User: What surface of the target does this nanobody cover?

Advisor: It covers a patch of strands, adjoining loops and a short helix on a cadherin domain of human protocadherin gamma-C4. All structures and outcomes here are predictions from computer models, not measurements.

User: Here is the target: QQSSYRISVLESAPAGMVLIQLNASDPDLGPSGNVTFYFSGHTPDRVRNLFSLHPTTGKLTLLGPLDFESENYYEFDVRARDGGSPAMEQHCSLRVDLLDVNDNAPYI

And the starting nanobody: QVQLVESGGGLVQAGGSLRLSCAASGRTDGIEIMGWFRQAPGKERESVAAIVTYNGNTHYADSVKGRFTISRDNSKNTVYLQMNSLKPEDTAVYYCAAIDEDYYRPGKGYQYWGQGTQVTVSS

A model of the two together, with the target as the first chain:
Amino acid sequence: QQSSYRISVLESAPAGMVLIQLNASDPDLGPSGNVTFYFSGHTPDRVRNLFSLHPTTGKLTLLGPLDFESENYYEFDVRARDGGSPAMEQHCSLRVDLLDVNDNAPYI
Amino acid sequence: QVQLVESGGGLVQAGGSLRLSCAASGRTDGIEIMGWFRQAPGKERESVAAIVTYNGNTHYADSVKGRFTISRDNSKNTVYLQMNSLKPEDTAVYYCAAIDEDYYRPGKGYQYWGQGTQVTVSS
């Protein structure tokens, strides 16, 4: 499957939005297609606290509001591991670019 | 279909504490994320806290970090928001919300919402 994903997300994206669903090729990852998705072990807490990665569906969900002034992108690695013997593992880089919006229109 | 019912709101003086509860019923086995939102008069609804059912991870808005704690009971059908050190700016209607694995809408946030419970913090 792809070794990297790059997506753009508006700063106004609502909490609870699914940003992307990762696609691990089930036939390539084990006898049953039984794949577990997870963040790589050195993933920063700021990523782990803002995004949720569902272990079986691969959905990446936003847990809270984005703030372009604080961060204008996030970059991190995810892994997909099957239940084989030996277990096989794929790596995927994600980059989430934030698009700035004027959440507060100028008021004079 | 999932129904959410909040309870525990009320009037409290600044510096006080309240504990909100959100009971989920119906087809709850697919709930992946539960959260709390709040809306003050004349303001947009904002995210307060979230909890991920399948790993227990939590998220908090910066304005409530260190004061509010989201938790879930062992049955995984009830979510709590412990609110400590309350301030007048915490005054709002608090809503419980949930995301179900089968009810995905692209570009949209939470799918299920409670009716809300009023929290009023007097100065």

Both are numbered sequentially, without an antibody scheme. Mutations are always in the binder, and the residues they touch are the target's. What does G109→Y do?

Advisor: G109, in CDR3, grazes the target's P14–M17 loop. The mutant ranks far worse than the parent, the best design so far. No reliable binding pose emerges, perhaps because a ring cannot fit where glycine sits.

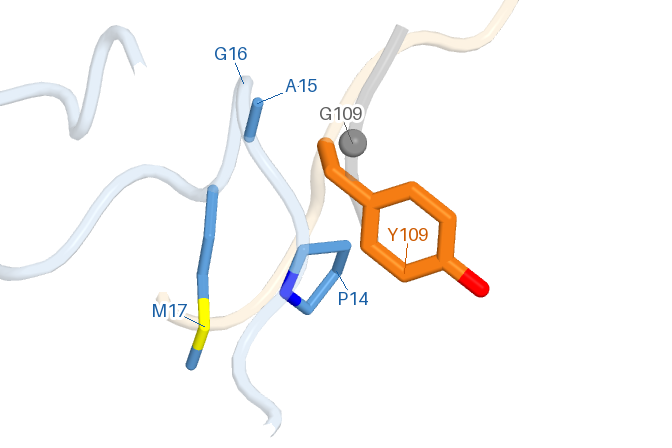
G109→Y beside target P14–M17, with the old side chain gray, the new one orange and target residues blue. Only one of the repeated predictions is pictured each time, with dashes for its possible hydrogen bonds; a bond that most other predictions lack is treated as absent in the text.

User: What about Y54→S with G109→A?

Advisor: Y54, in CDR2, hydrogen-bonds to target S52 and the H54 backbone and rests against L53, H54 and P55; G109 skims its loop. The pair is predicted to destabilize the complex greatly. The pose becomes uncertain, and either the lost ring or the added methyl could be responsible.

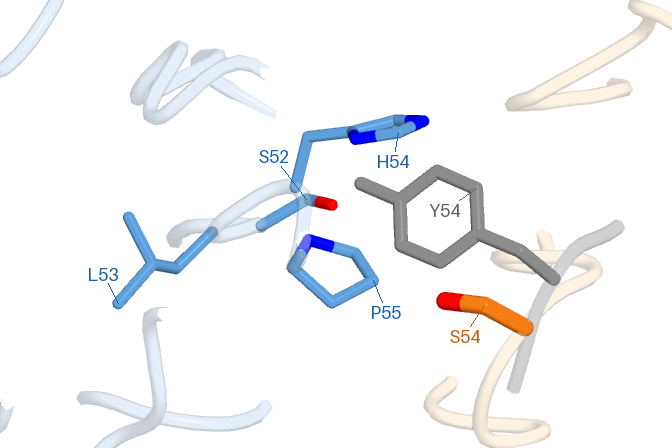
Y54→S near target S52–P55.

User: And Y110→R?

Advisor: Y110, in CDR3, lies against target A15 and G16. Arginine is expected to hurt badly. The model finds no convincing pose, suggesting that this small, uncharged patch suits a flat ring better than a flexible cation.

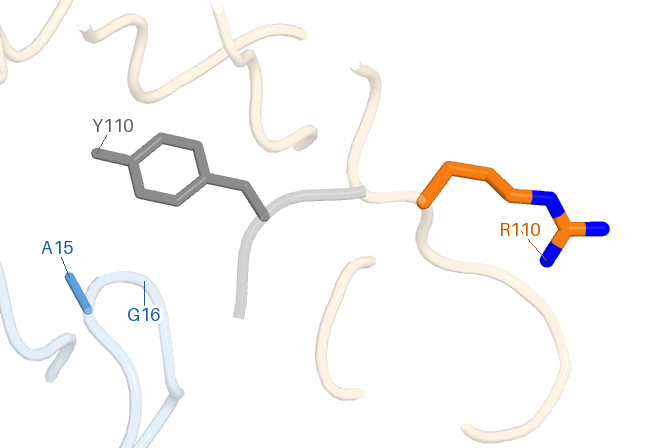
Y110→R overlaid on the parent's pose, by target A15 and G16.

User: How does H59→W fare?

Advisor: H59, in CDR2, hydrogen-bonds to the target's N49 backbone and contacts L63 and G64. This mutant ranks better and becomes the parent. Tryptophan gives up the bond but adds L50 and P65, so broader nonpolar contact probably outweighs the loss.

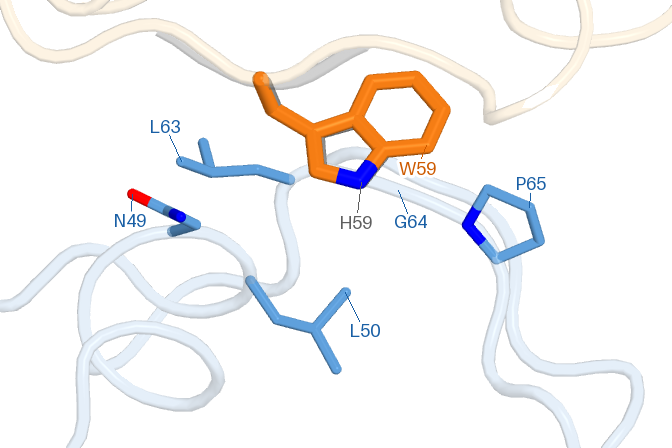
H59→W among target N49, L50 and L63–P65.

User: What about K108→Q?

Advisor: K108, in CDR3, brushes target P14 and G16–V18. The mutant ranks about level, so the parent stays. Glutamine also makes only glancing contact, and the charge seems unimportant.

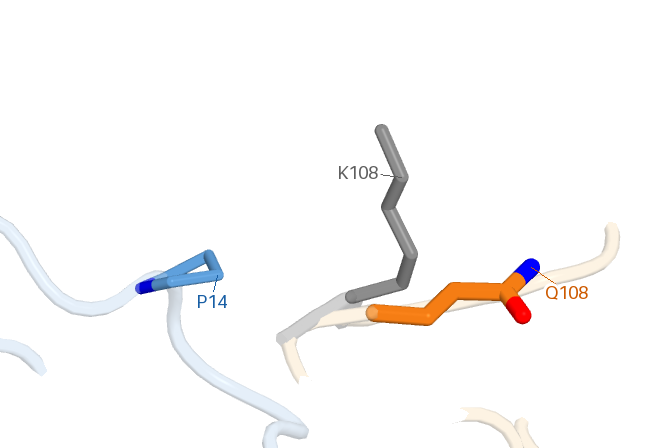
K108→Q near target P14.

User: Suppose Y54→D, E101→G and G109→L come together?

Advisor: Y54 holds target S52–P55, the backbone of CDR3's E101 hydrogen-bonds to K59, and G109 borders P14–M17. The trio is far inferior by the score. With no dependable pose, blame cannot be divided, though every G109 replacement so far accompanies a large drop.

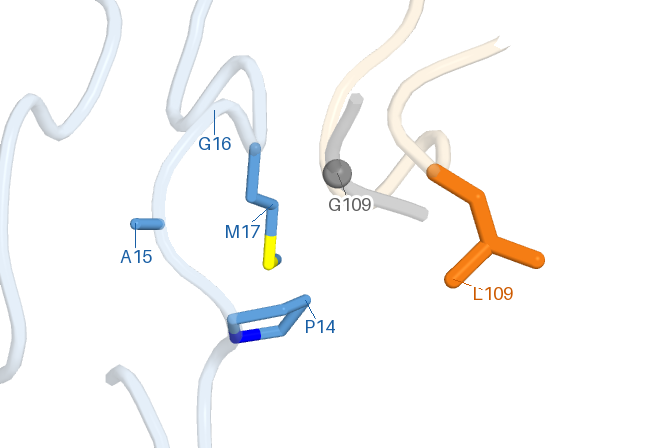
G109→L overlaid on the parent's pose, by target P14–M17.

User: And N57→Q with Y104→I?

Advisor: N57, in CDR2, just reaches target R48, while Y104, in CDR3, leans on V18. Together the mutations are predicted to stabilize the complex, and both carry forward. Q57 hydrogen-bonds to the R48 and F51 backbones and contacts S52 and L63; I104 only grazes Q21 and K59. Glutamine's extra reach is a plausible cause, but is not isolated.

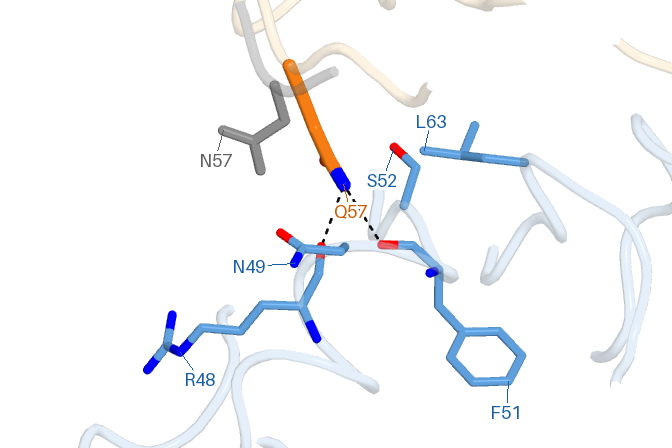
N57→Q among target R48, N49, F51, S52 and L63.

User: What do N55→D, Q57→N and W59→H do?

Advisor: N55, in CDR2, skims target S52, Q57 bonds to R48 and F51, and W59 covers L50 and L63–P65. The mutant ranks worse. D55 makes no lasting contact, N57 misses F51, and H59 trades L50 and P65 for the N49 bond. These losses apparently outweigh a new bond from binder E32 to target H54.

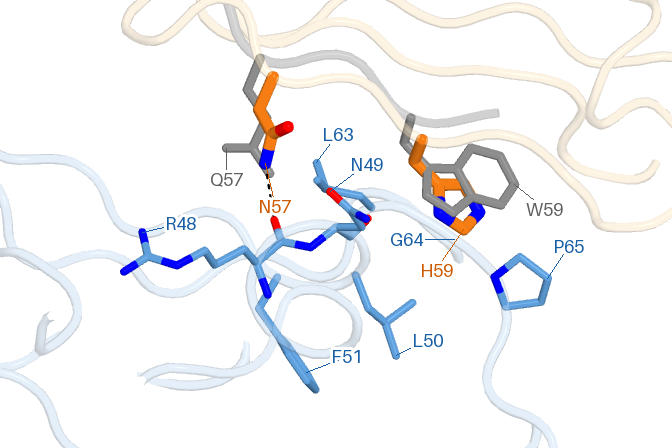
W59→H and Q57→N near target R48–F51 and L63–P65.

User: How about Y103→H?

Advisor: Y103, in CDR3, has no consistent target contact. The mutation is expected to make little difference and is not kept. Histidine bonds to the target's G16 backbone, perhaps only repaying the cost of shedding water.

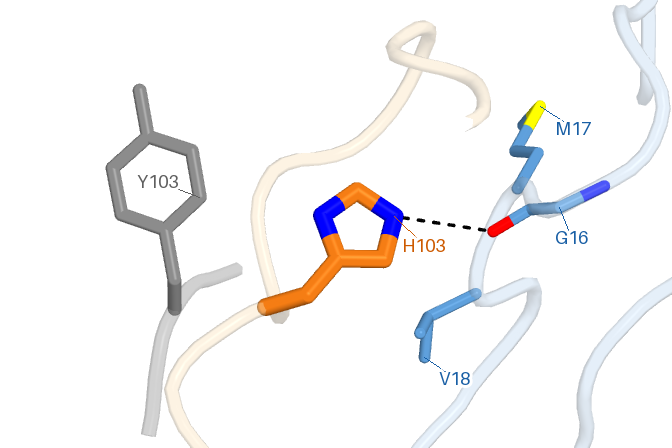
Y103→H beside target G16–V18.

User: And E32→Y, W59→H and K108→D?

Advisor: E32, in CDR1, forms a salt bridge with target K59, W59 covers L50 and L63–P65, and K108 brushes P14 and G16–V18. The combination is inferior by the score. Y32 bonds to S52 and the H54 backbone, while binder Y54 loses its contacts with both. H59 again covers less, and D108 stays peripheral. Lost packing or the missing salt bridge could explain it.

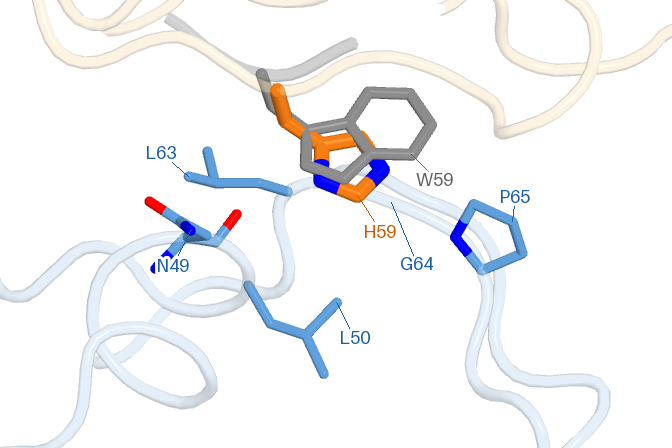
W59→H near target N49, L50 and L63–P65.

User: What about R105→V with K108→Q?

Advisor: R105, in CDR3, has no stable contact, and K108 only skims the target's loop. The ranking hardly moves, so neither is adopted. V105 stays clear and Q108 remains marginal, suggesting both charges are dispensable.

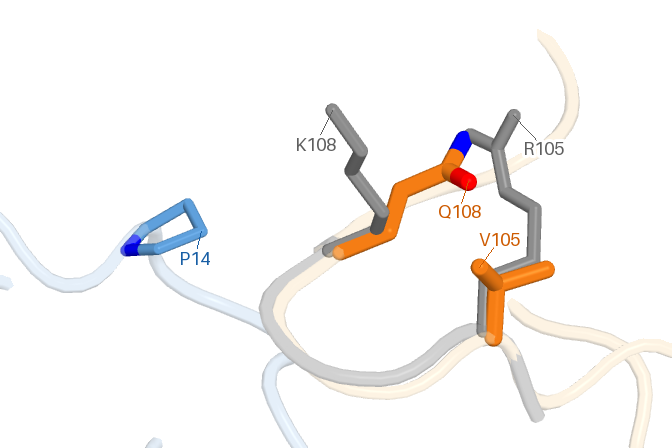
K108→Q and R105→V with target P14.

User: What does Y54→R do?

Advisor: Y54 bonds to target S52 and rests on H54 and P55. Arginine is predicted to destabilize the complex severely. Yet it keeps those contacts and adds a bond to the L53 backbone, while binder Q57 loses S52. The contacts hardly explain so large a drop; the rigid, neutral ring may matter.

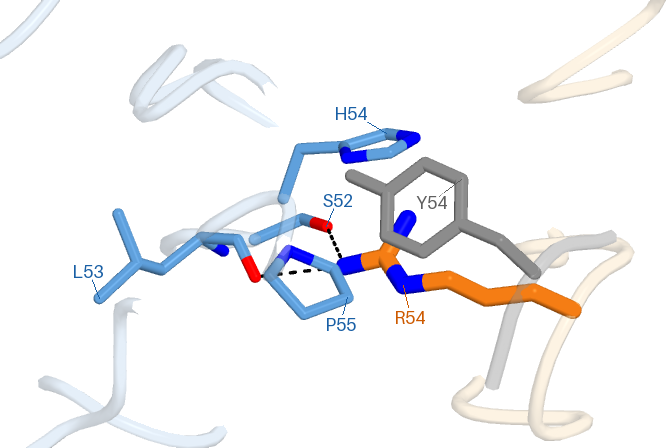
Y54→R against target S52–P55.

User: And I99→N?

Advisor: I99, in CDR3, sits against target G16. The mutant ranks much like the parent, which stays. Asparagine bonds to the G16 backbone, apparently an even trade for nonpolar contact.

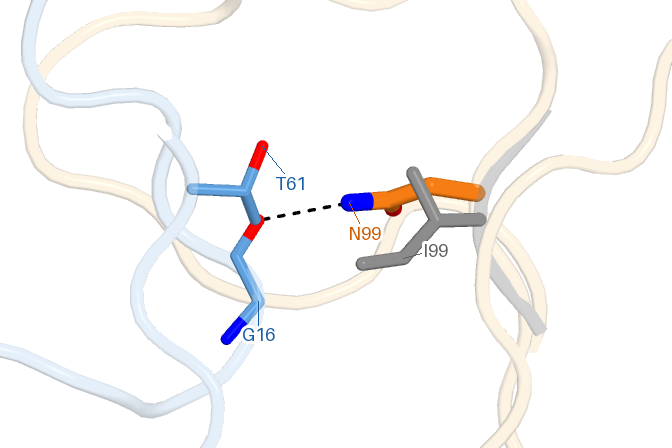
I99→N near target G16 and T61.

User: How does I104→V compare?

Advisor: I104 lightly touches target Q21 and K59. Valine is roughly equal by the score and is not retained. It loses those contacts, which probably contribute little, while binder E32 gains a bond to target H54.

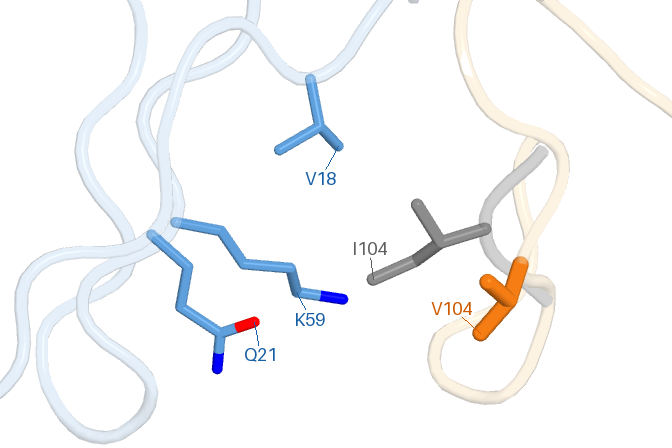
I104→V near target V18, Q21 and K59.

User: What about G107→I with Y110→S?

Advisor: G107, in CDR3, grazes target P14 and M17, and Y110 covers A15 and G16. The pair is expected to hurt greatly. No trustworthy pose remains. Losing the ring may suffice, as with arginine, though isoleucine could also crowd the loop.

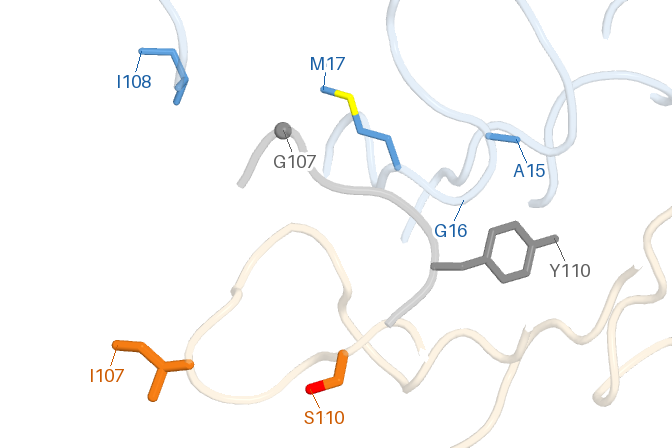
Y110→S and G107→I overlaid on the parent's pose, by target A15–M17.

User: And W59→F with K108→A?

Advisor: W59 spans target L50 and L63–P65, while K108 skirts P14 and G16–V18. This mutant ranks far worse. F59 touches N49 instead of L50, and A108 remains marginal. The smaller ring may fit less well, but such modest contact changes leave the size of the drop unexplained.

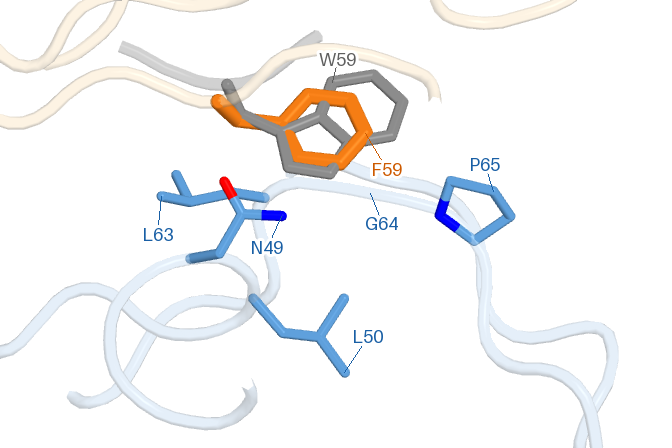
W59→F among target N49, L50 and L63–P65.

User: What happens with Q57→N, W59→H and K108→S?

Advisor: Q57 bonds to the target's R48 and F51 backbones, W59 covers L50 and L63–P65, and K108 brushes the loop. A large destabilization of the complex is predicted. The pose is unresolved. The two reversions probably contribute, but their earlier appearance together costs less, so S108 may matter too.

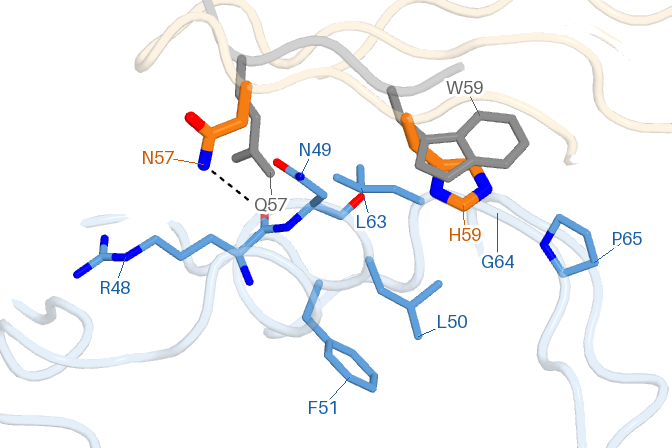
W59→H and Q57→N by target R48–F51 and L63–P65.

User: And Y103→H, R105→V and P106→S?

Advisor: None of these CDR3 residues contacts the target steadily. The mutant is superior by the score and becomes the parent. H103 bonds to the G16 backbone, rests on V18 and reaches K59 through its own backbone. V105 nestles against V18 and I20, and S106 grazes V18. Since H103 and V105 bring no gain in earlier mutants, removing proline may let the loop settle, though P106→S is never tested alone.

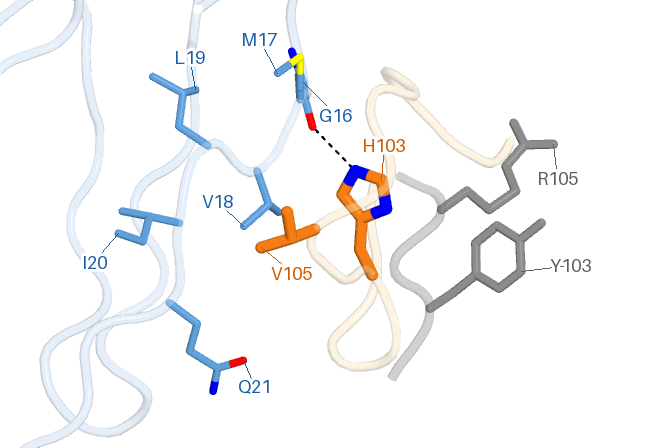
Y103→H and R105→V along target G16–Q21.

User: What about E32→D?

Advisor: E32 pairs with target K59. Aspartate is expected neither to help nor to hurt, so the parent stays. The shorter side chain loses the salt bridge and only grazes H54, suggesting that the bridge adds little.

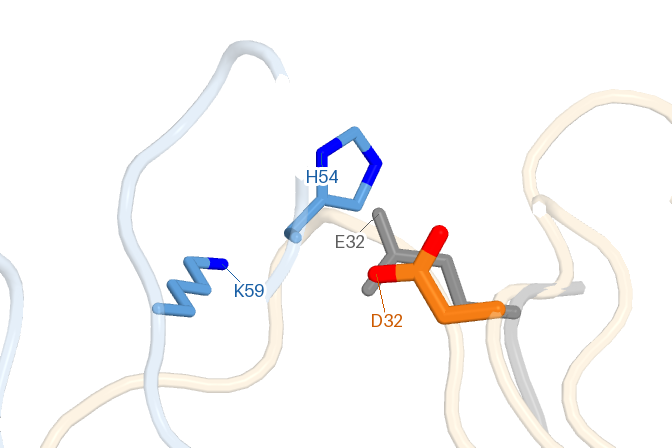
E32→D near target H54 and K59.

User: Which design ranks best overall?

Advisor: The one carrying N57→Q, H59→W, Y103→H, Y104→I, R105→V and P106→S. It ranks far better than the start and has a confidently predicted interface.

Its sequence is: QVQLVESGGGLVQAGGSLRLSCAASGRTDGIEIMGWFRQAPGKERESVAAIVTYNGQTWYADSVKGRFTISRDNSKNTVYLQMNSLKPEDTAVYYCAAIDEDHIVSGKGYQYWGQGTQVTVSS

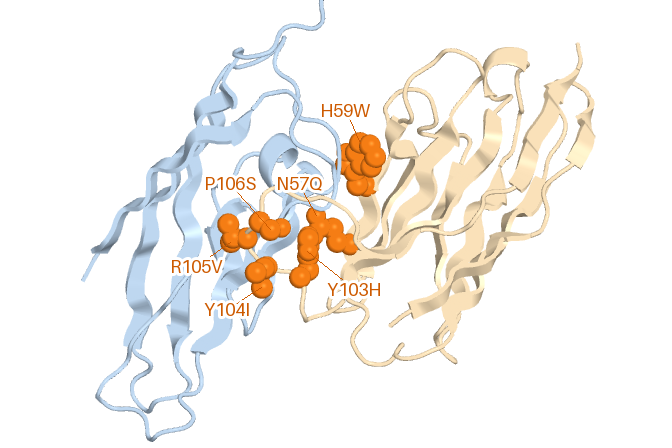
The final complex, with the target pale blue, the binder pale orange and side chains that differ from the start as orange spheres.

User: What does this target want from a binder?

Advisor: In CDR2, the predictions favor tyrosine at binder position 54 against target S52–P55, glutamine at 57 reaching the R48 and F51 backbones, and tryptophan at 59 over L63–P65. Binder I33 and V52 add nonpolar contact with target L63.

In CDR3, they favor glycine at 109 and tyrosine at 110 beside target A15 and G16. They also favor H103, V105 and S106 as a set, bringing a backbone hydrogen bond to target G16 and nonpolar cover for V18 and I20.

Binder positions 32, 99, 104 and 108 tolerate at least some substitutions. The predictions argue against adding a side chain at 109, replacing the tyrosines at 54 or 110, or shrinking the ring at 59, and an extra hydrogen bond alone does not guarantee a better ranking.